# Side-chain changes in a minibinder against a bacterial PIN family toxin

The starting design was a 72-residue helical minibinder that laid its first helix across a basic surface of the target, a putative PIN family toxin from a bacterial toxin-antitoxin system.

Target sequence: MRVERVVVDTNVLISAALRPKGPPRAVIDSIRTANGVLLFSNDSFNELQSRLLRAKFDRYVGREGRVLYLVQIKAVSEWVSITGAKLGCRDRDDDKILETALMGDADCLVTGDQDLLEMSSLSGIPILNPAAFLELHSPA

Starting sequence: QENLFYGFDEETADRLFDLAIQYLITEDDGDEEAKEAFAEYFEELEEAVDEGDIELTEELAERISEAWKEFQ

Co-folded model of the target and the binder:
């Protein structure tokens, strides 16, 4: 399978940072190993950073490790300019993720959000949960 | 890192850790119904863990895990 341009929603990215095993972590590891690119808008990366560095996570995962994760994510990131277009989602943040995928020419969007998953695709860009992403990108 | 789940076997501690992380993520970005469904149980879970009440902790973890399936 080709190296991919992937939008990964913020909850999946946070779960990957905090839970050492499971599909979210495997998705991020797969993309990095394949020299793939994570697509962000400025807003979506700022959201990831602000949420991941909240003190409530200190009890579970050390702050230094969460900062290191952000550095690692930034190293494989590409920024996408978006306009804030309304794309019909109930949540405006979902519209921003969809616009990022469109404007960034994403190969897929990875999310756990059922509203997005029910769409199945956006303009030919598949919308996948982490397990489905891994099934398509599992090595033989 | 601190051993937050001291007194539990490794498999149980891993499960509790995953559950706690899933709840904390939902707290920031889950819908209001999901947040309300978990908030009371999670507070009780953390108290049970801090008190070392293994039986109650496992029961609460099971209840939270089952409730979570309804929101996926």
């Amino acid at each position: 399978m080709r190296v991919e341009r992937v939008v990964v929603d913020t909850n999946v990215l946070i779960s990957a940072a905090l839970r050492p095993k499971g599909p979210p972590r495997a998705v991020i590891d797969s993309i990095r190993t394949a020299n793939g690119v994570l697509l962000f808008s400025n807003d979506s990366f700022n959201e990831l950073q602000s949420r991941l560095l909240r003190a409530k996570f200190d009890r579970y995962v050390g702050r230094e490790g969460r900062v290191l994760y952000l550095v690692q994510i930034k190293a494989v990131s590409e920024w996408v300019s978006i306009t804030g277009a309304k794309l019909g989602c109930r949540d405006r943040d979902d519209d921003k993720i969809l616009e990022t995928a469109l404007m960034g020419d994403a190969d897929c969007l990875v999310t756990g959000d059922q509203d997005l998953l029910e769409m199945s695709s956006l303009s030919g860009i598949p919308i996948l949960n982490p397990a489905a992403f891994l099934e398509l990108h599992s090595p033989a | 890192q601190e051993n937050l789940f001291y007194g539990f076997d490794e498999e149980t501690a891993d499960r509790l850790f995953d559950l706690a992380i899933q709840y904390l993520i939902t707290e920031d970005d889950g819908d209001e119904e999901a947040k309300e469904a978990f908030a009371e149980y999670f507070e009780e879970l953390e108290e049970a863990v801090d008190e070392g009440d293994i039986e109650l902790t496992e029961e609460l973890a099971e209840r939270i895990s089952e409730a979570w399936k309804e929101f996926q």

Binder residues L4, F17, A20, I21 and L24 gathered around target Y60, while binder I25 rested against target N11, I14 and S15. The binder's acidic D18, E27, D28, E46 and D50 formed salt bridges with the target's R19, R54, K56 and R59.

All structures and outcomes here were computed, not measured in a laboratory. Each mutant was made from the current lead, initially the starting design, and compared with it.

## D28->G and E46->Q

Binder D28 had paired with target R54 and K56, and binder E46 had paired with target R59 and hydrogen-bonded to Y60. In silico, the mutant's predicted affinity fell far below that of the starting design. No reliable binding position emerged. Removing two charges probably cost the salt bridges, and glycine may also have weakened helix 1.

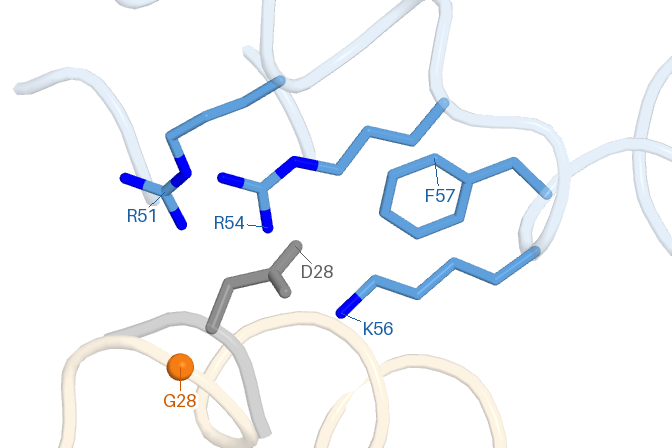
Binder D28->G with target R51, R54, K56 and F57, showing the old side chain in gray, the new in orange and target residues in blue. Only one of the repeated predictions is pictured each time, with dashes for its possible hydrogen bonds; the discussion ignores those that don't recur across predictions.

## D18->Q and I21->L

Binder D18 had formed a salt bridge with target R19, and binder I21 had touched target L18, R19 and Y60. Judged against the current lead, the mutant's predicted hold was looser. Its placement was uncertain, and either the lost charge or leucine's different branching could have been responsible.

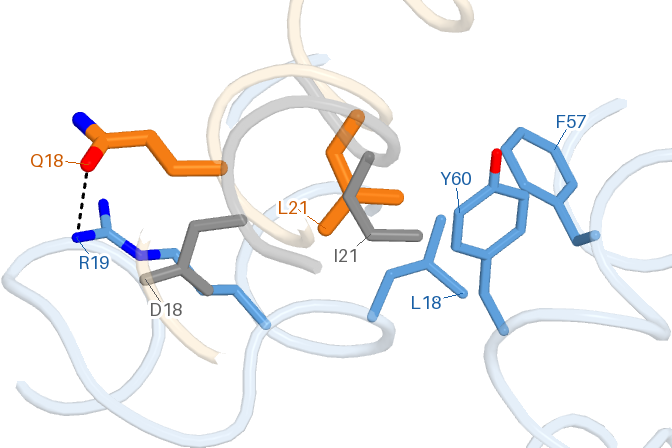
Binder I21->L and D18->Q with target L18, R19, F57 and Y60.

## F5->Y and I21->T

Binder F5, in a loop, had grazed target Y60, while binder I21 lay against target L18, R19 and Y60. With both changes, the binder was expected to grip more tightly, and it became the current lead. T21 kept target R19 and Y60, and Y5 remained marginal. Binder I25 reached target L18, and binder E46 gained a backbone hydrogen bond to target R59, although binder L24 lost target K56. The smaller threonine may have let the helix settle differently.

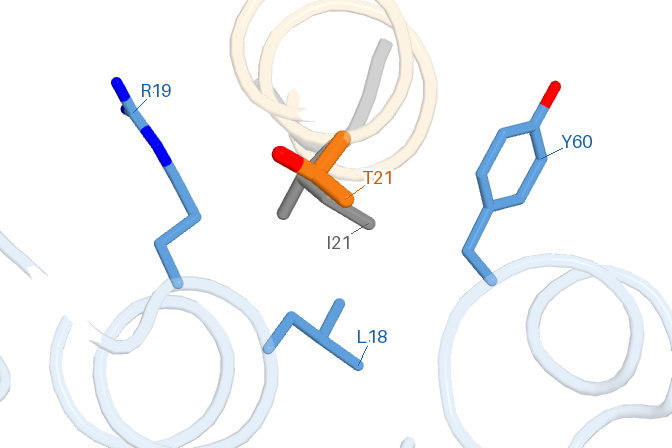
Binder I21->T with target L18, R19 and Y60.

## L4->I, D18->Y, L24->H and A34->G

Binder L4 had touched target R59 and Y60, D18 had brushed target R19, and L24 had met target F57 and Y60. A34, in binder helix 2, had no lasting contact. Together the changes boosted predicted binding, and all were kept.

H24 retained both aromatic neighbors, hydrogen-bonded to target Y60, and regained packing and a backbone hydrogen bond with target K56. Y18 lay against target R19, while I4 and G34 behaved like their predecessors. Binder E10 and D14 gained salt bridges to target K21 and R19, respectively. Histidine's ability to both pack and hydrogen-bond plausibly helped, though its share was not isolated.

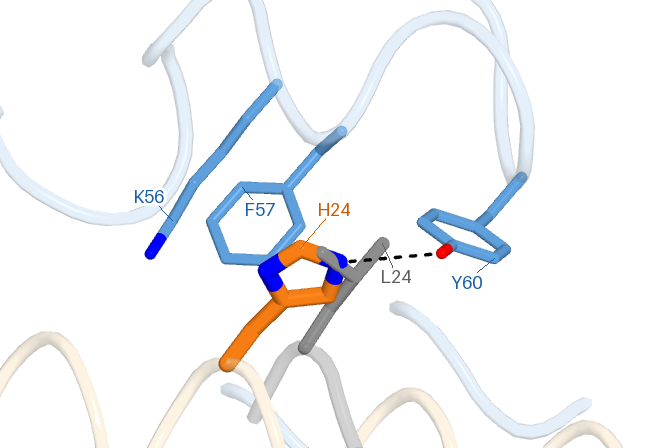
Binder L24->H with target K56, F57 and Y60.

## L16->M and Y18->Q

Binder L16 had made no persistent contact, whereas Y18 had leaned on target R19. In simulations of the complex, the mutant was predicted to bind far less favorably than the current lead. It could not be placed with confidence. Glutamine lacks the broad aromatic face that suits an arginine, which may explain the loss.

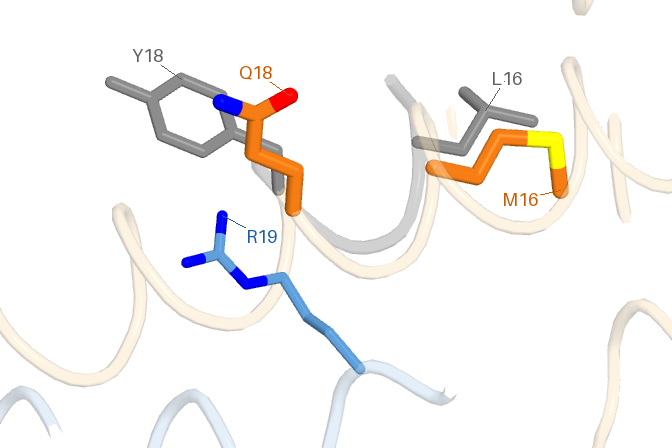
Binder Y18->Q and L16->M with target R19.

## F17->A and I25->R

Binder F17 had covered target R19 and P20, and binder I25 had touched target N11. Applied to the current lead, the changes strongly disfavored modelled binding. No dependable arrangement was found. Alanine presumably left a gap, while arginine brought positive charge toward an already basic surface.

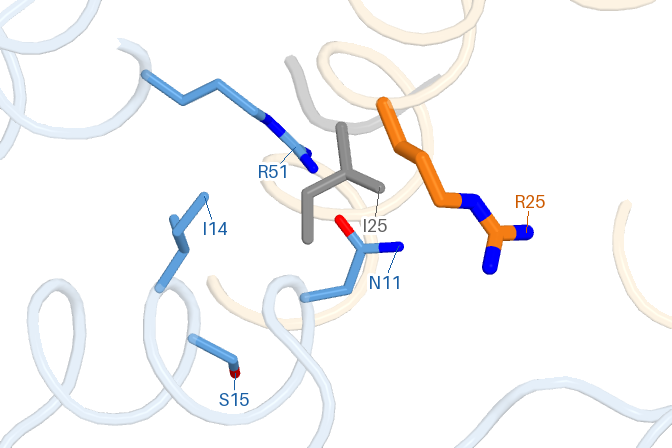
Binder I25->R with target N11, I14, S15 and R51.

## T21->I and H24->L

These changes restored two starting residues. Binder T21 had touched target S15, and H24 had engaged target K56, F57 and Y60. Computed affinity declined sharply relative to the current lead. The complex was poorly defined, but both replacements removed side chains able to hydrogen-bond, suggesting that hydrophobic packing alone served this stretch less well.

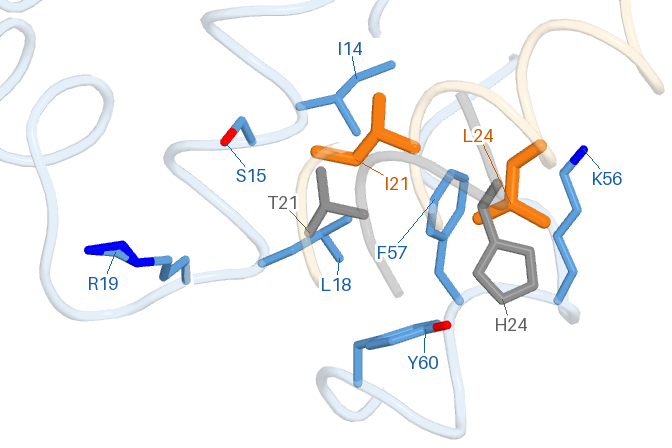
Binder H24->L and T21->I with target I14, S15, L18, R19, K56, F57 and Y60.

## D14->E and K69->E

Binder D14 had paired with target R19, while K69, in binder helix 4, had no steady partner. The mutant's predicted hold was firmer, and it became the current lead. E14 lay against target K21 instead, and binder T21 regained target R19. The longer side chain may have fitted better, or the more negative net charge may have suited the basic site.

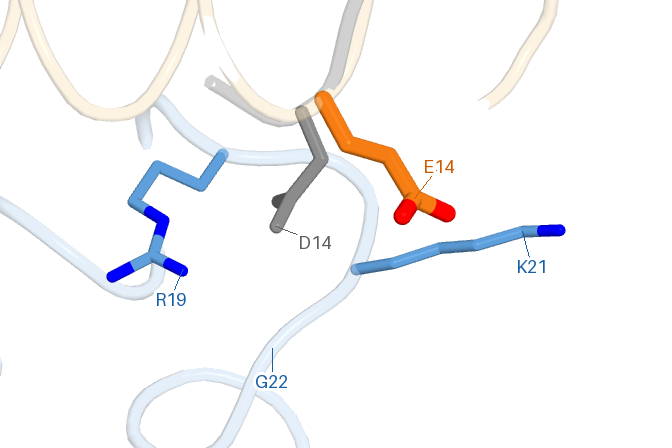
Binder D14->E with target R19, K21 and G22.

## E14->D, F17->I and T21->I

Binder E14 had touched target K21, F17 had covered target R19 and P20, and T21 had met target S15, L18 and R19. Once changed, the binder was expected to grip far more loosely. D14 recovered its salt bridge to target R19 and I21 kept threonine's neighbors, but I17 lost target P20. Losing the ring against proline, or adding bulk at binder position 21, may have outweighed the recovered bridge.

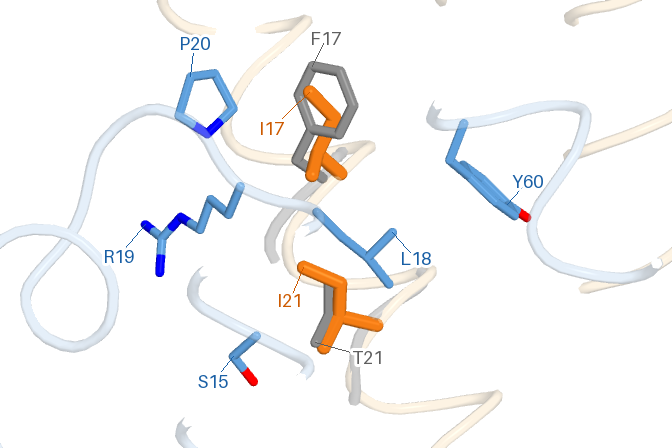
Binder T21->I and F17->I with target S15, L18, R19, P20 and Y60.

## T21->Y and E46->S

Binder T21 had sat against target S15, L18 and R19, and E46 had reached from binder helix 3 to target R59 and Y60. The pair greatly reduced predicted binding. No trustworthy complex resulted. Tyrosine was probably too large for the site, and serine too short and uncharged to replace glutamate.

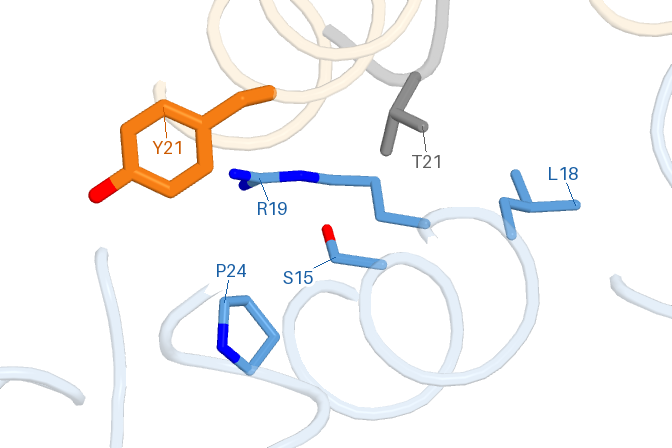
Binder T21->Y, laid onto the earlier design's pose, with target S15, L18, R19 and P24.

## F17->L and H24->L

Binder F17 had contacted target R19 and P20, and H24 had contacted target K56, F57 and Y60. In simulations, the mutant was predicted to bind less favorably than the current lead. L17 only skimmed target L18, R19 and P20. L24 preserved the packing and backbone hydrogen bond but lacked the bond to target Y60. These losses apparently outweighed new contacts made by binder E46.

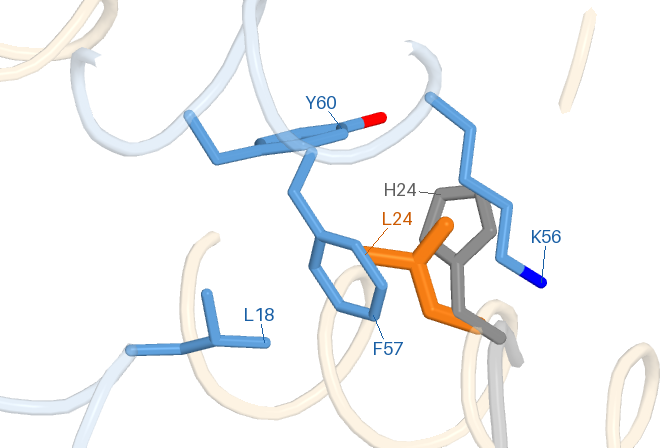
Binder H24->L with target L18, K56, F57 and Y60.

## F17->L, I25->L and F42->L

Binder F17 had rested on target R19 and P20, I25 had touched target N11, and F42, in binder helix 3, had grazed target Y60. The three leucines strongly disfavored computed binding. The binder shifted: L17 moved to target Y60, L25 met target N11 and I14, and L42 had no stable contact. The ring at binder position 17 may have helped hold the helix in register.

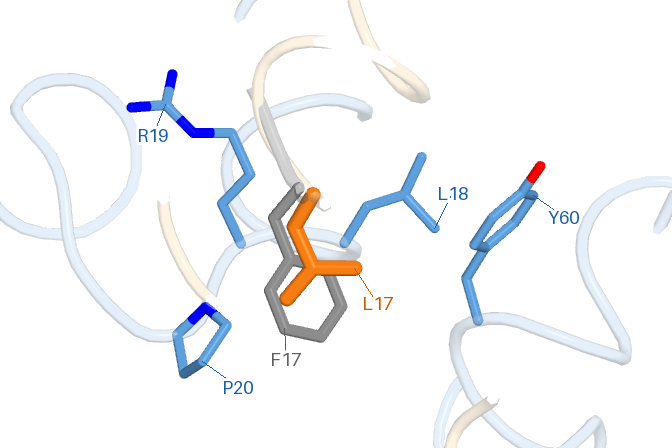
Binder F17->L with target L18, R19, P20 and Y60.

## A39->G and L60->Y

Neither binder A39, in a loop, nor binder L60, in helix 4, had consistently touched the target. In silico, predicted affinity improved over the current lead, and both changes were carried forward. The new residues made no steady target contact either, so the contacts did not explain the gain.

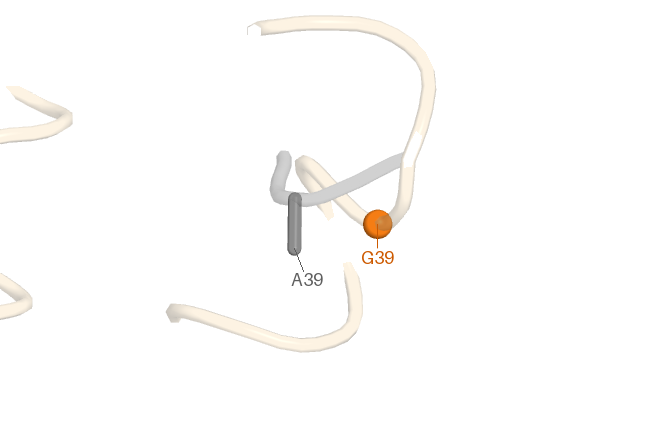
Binder A39->G, with no target residue close enough to be drawn.

## T21->I and F42->Y

Binder T21 had contacted target S15, L18 and R19, and F42 had brushed target Y60. Against the current lead, the mutant's modelled hold was far looser. Both new residues kept the same neighbors, but target Y60 lost its contact with binder Y5 and its hydrogen bond to binder E46, while gaining binder F17. Either larger side chain could have disturbed the fit around that tyrosine.

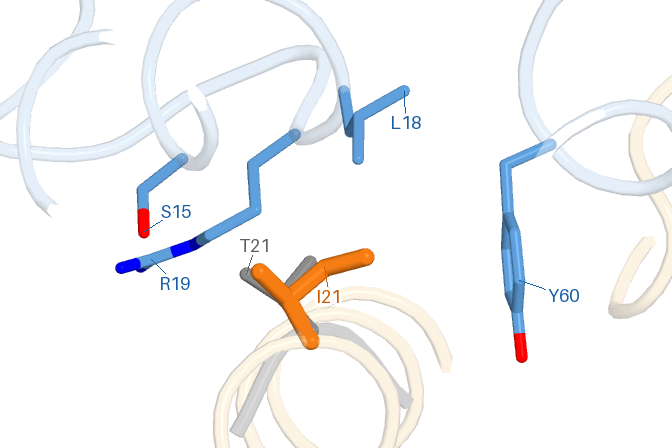
Binder T21->I with target S15, L18, R19 and Y60.

## F17->I, Y18->E, T21->S and E27->S

Binder F17, Y18 and T21 had surrounded target R19, and binder E27 had paired with target K56. With these changes, the binder was expected to grip much more loosely. Its position was unresolved. Removing two rings, a methyl group and a salt bridge probably stripped away too much of the interface.

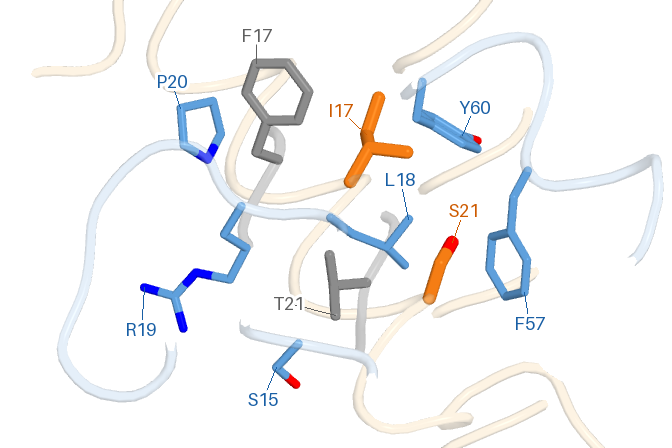
Binder F17->I and T21->S, laid onto the earlier design's pose, with target S15, L18, R19, P20, F57 and Y60.

## E10->Y, F17->I and D28->W

Binder E10 had paired with target K21, F17 had covered target R19 and P20, and D28 had bridged target R51, R54 and K56. The changes reduced predicted binding by a wide margin. No convincing placement emerged. Bulky neutral rings were probably poor substitutes for the two acids, and isoleucine may have added a packing loss.

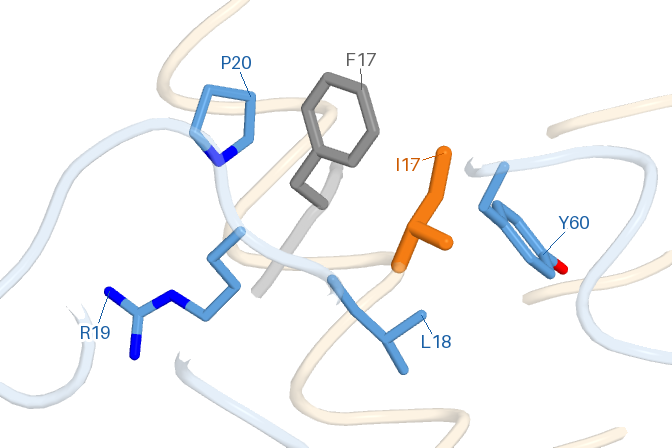
Binder F17->I, laid onto the earlier design's pose, with target L18, R19, P20 and Y60.

## Q22->E, I25->L and F71->Y

Binder Q22 had skimmed target S15, I25 had touched target N11 and I14, and F71, in binder helix 4, had no regular contact. In simulations, the mutant was predicted to bind more favorably, and it became the current lead. L25 kept isoleucine's partners, while E22 and Y71 made no steady contact. The contacts offered no clear explanation, though leucine's shape or the added negative charge may have helped.

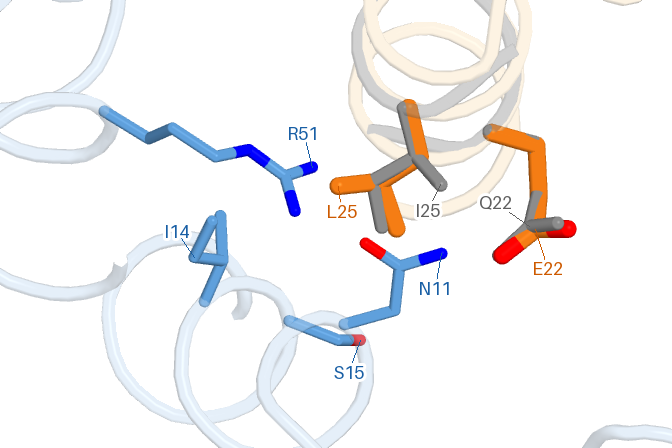
Binder I25->L and Q22->E with target N11, I14, S15 and R51.

## I4->Q, Y18->Q, T21->F and E46->Y

Binder I4 and E46 had engaged target R59 and Y60, Y18 had touched target R19, and T21 had met target S15, L18 and R19. Applied to the current lead, the set strongly disfavored predicted binding. The binder found no well-defined position. Crowding at its position 21, reduced packing and a lost salt bridge were all plausible causes.

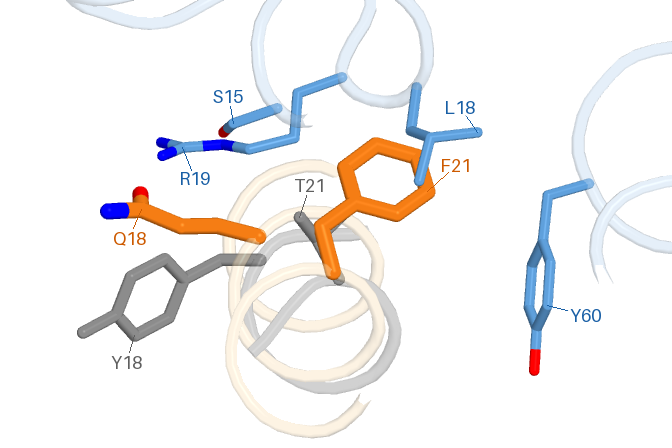
Binder T21->F and Y18->Q, laid onto the earlier design's pose, with target S15, L18, R19 and Y60.

## The final design and what the target wants

The best design was the lead produced by Q22->E, I25->L and F71->Y. Its interface was confidently modelled, and it was predicted to bind far better than the starting design.

Final sequence: QENIYYGFDEETAERLFYLATEYHLTEDDGDEEGKEAFGEYFEELEEAVDEGDIELTEEYAERISEAWEEYQ

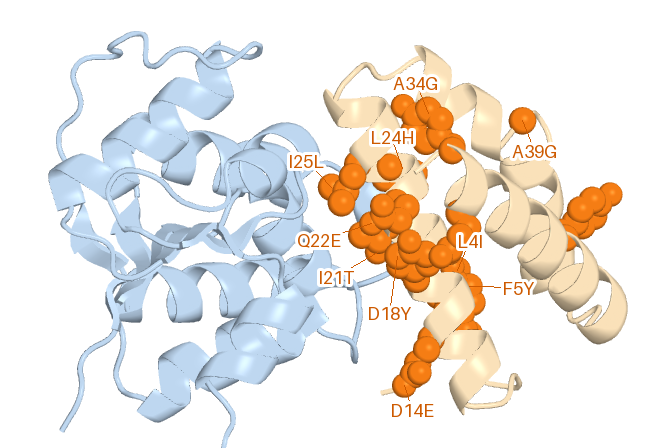
The final complex, with the target in pale blue, the binder in pale orange and side chains that differ from the start as orange spheres.

The predictions favored acidic binder residues facing the target's basic ones: E10 at target K21, E27 at K56, D28 at R51, R54 and K56, and E46 and D50 at R59. Along binder helix 1, they favored aromatic F17 and Y18 around target R19, a small threonine at position 21, a histidine at 24 that hydrogen-bonded to target Y60, and leucine or isoleucine at 25. Binder I4, Y5 and A20 completed the packing around target Y60.

Predicted binding fell whenever a mutant replaced binder F17, Y18, T21 or H24, neutralized D28 or E46, or placed arginine at position 25. Because changes always came in groups, these preferences remain inferences, best supported at the repeatedly varied binder positions 17 and 21.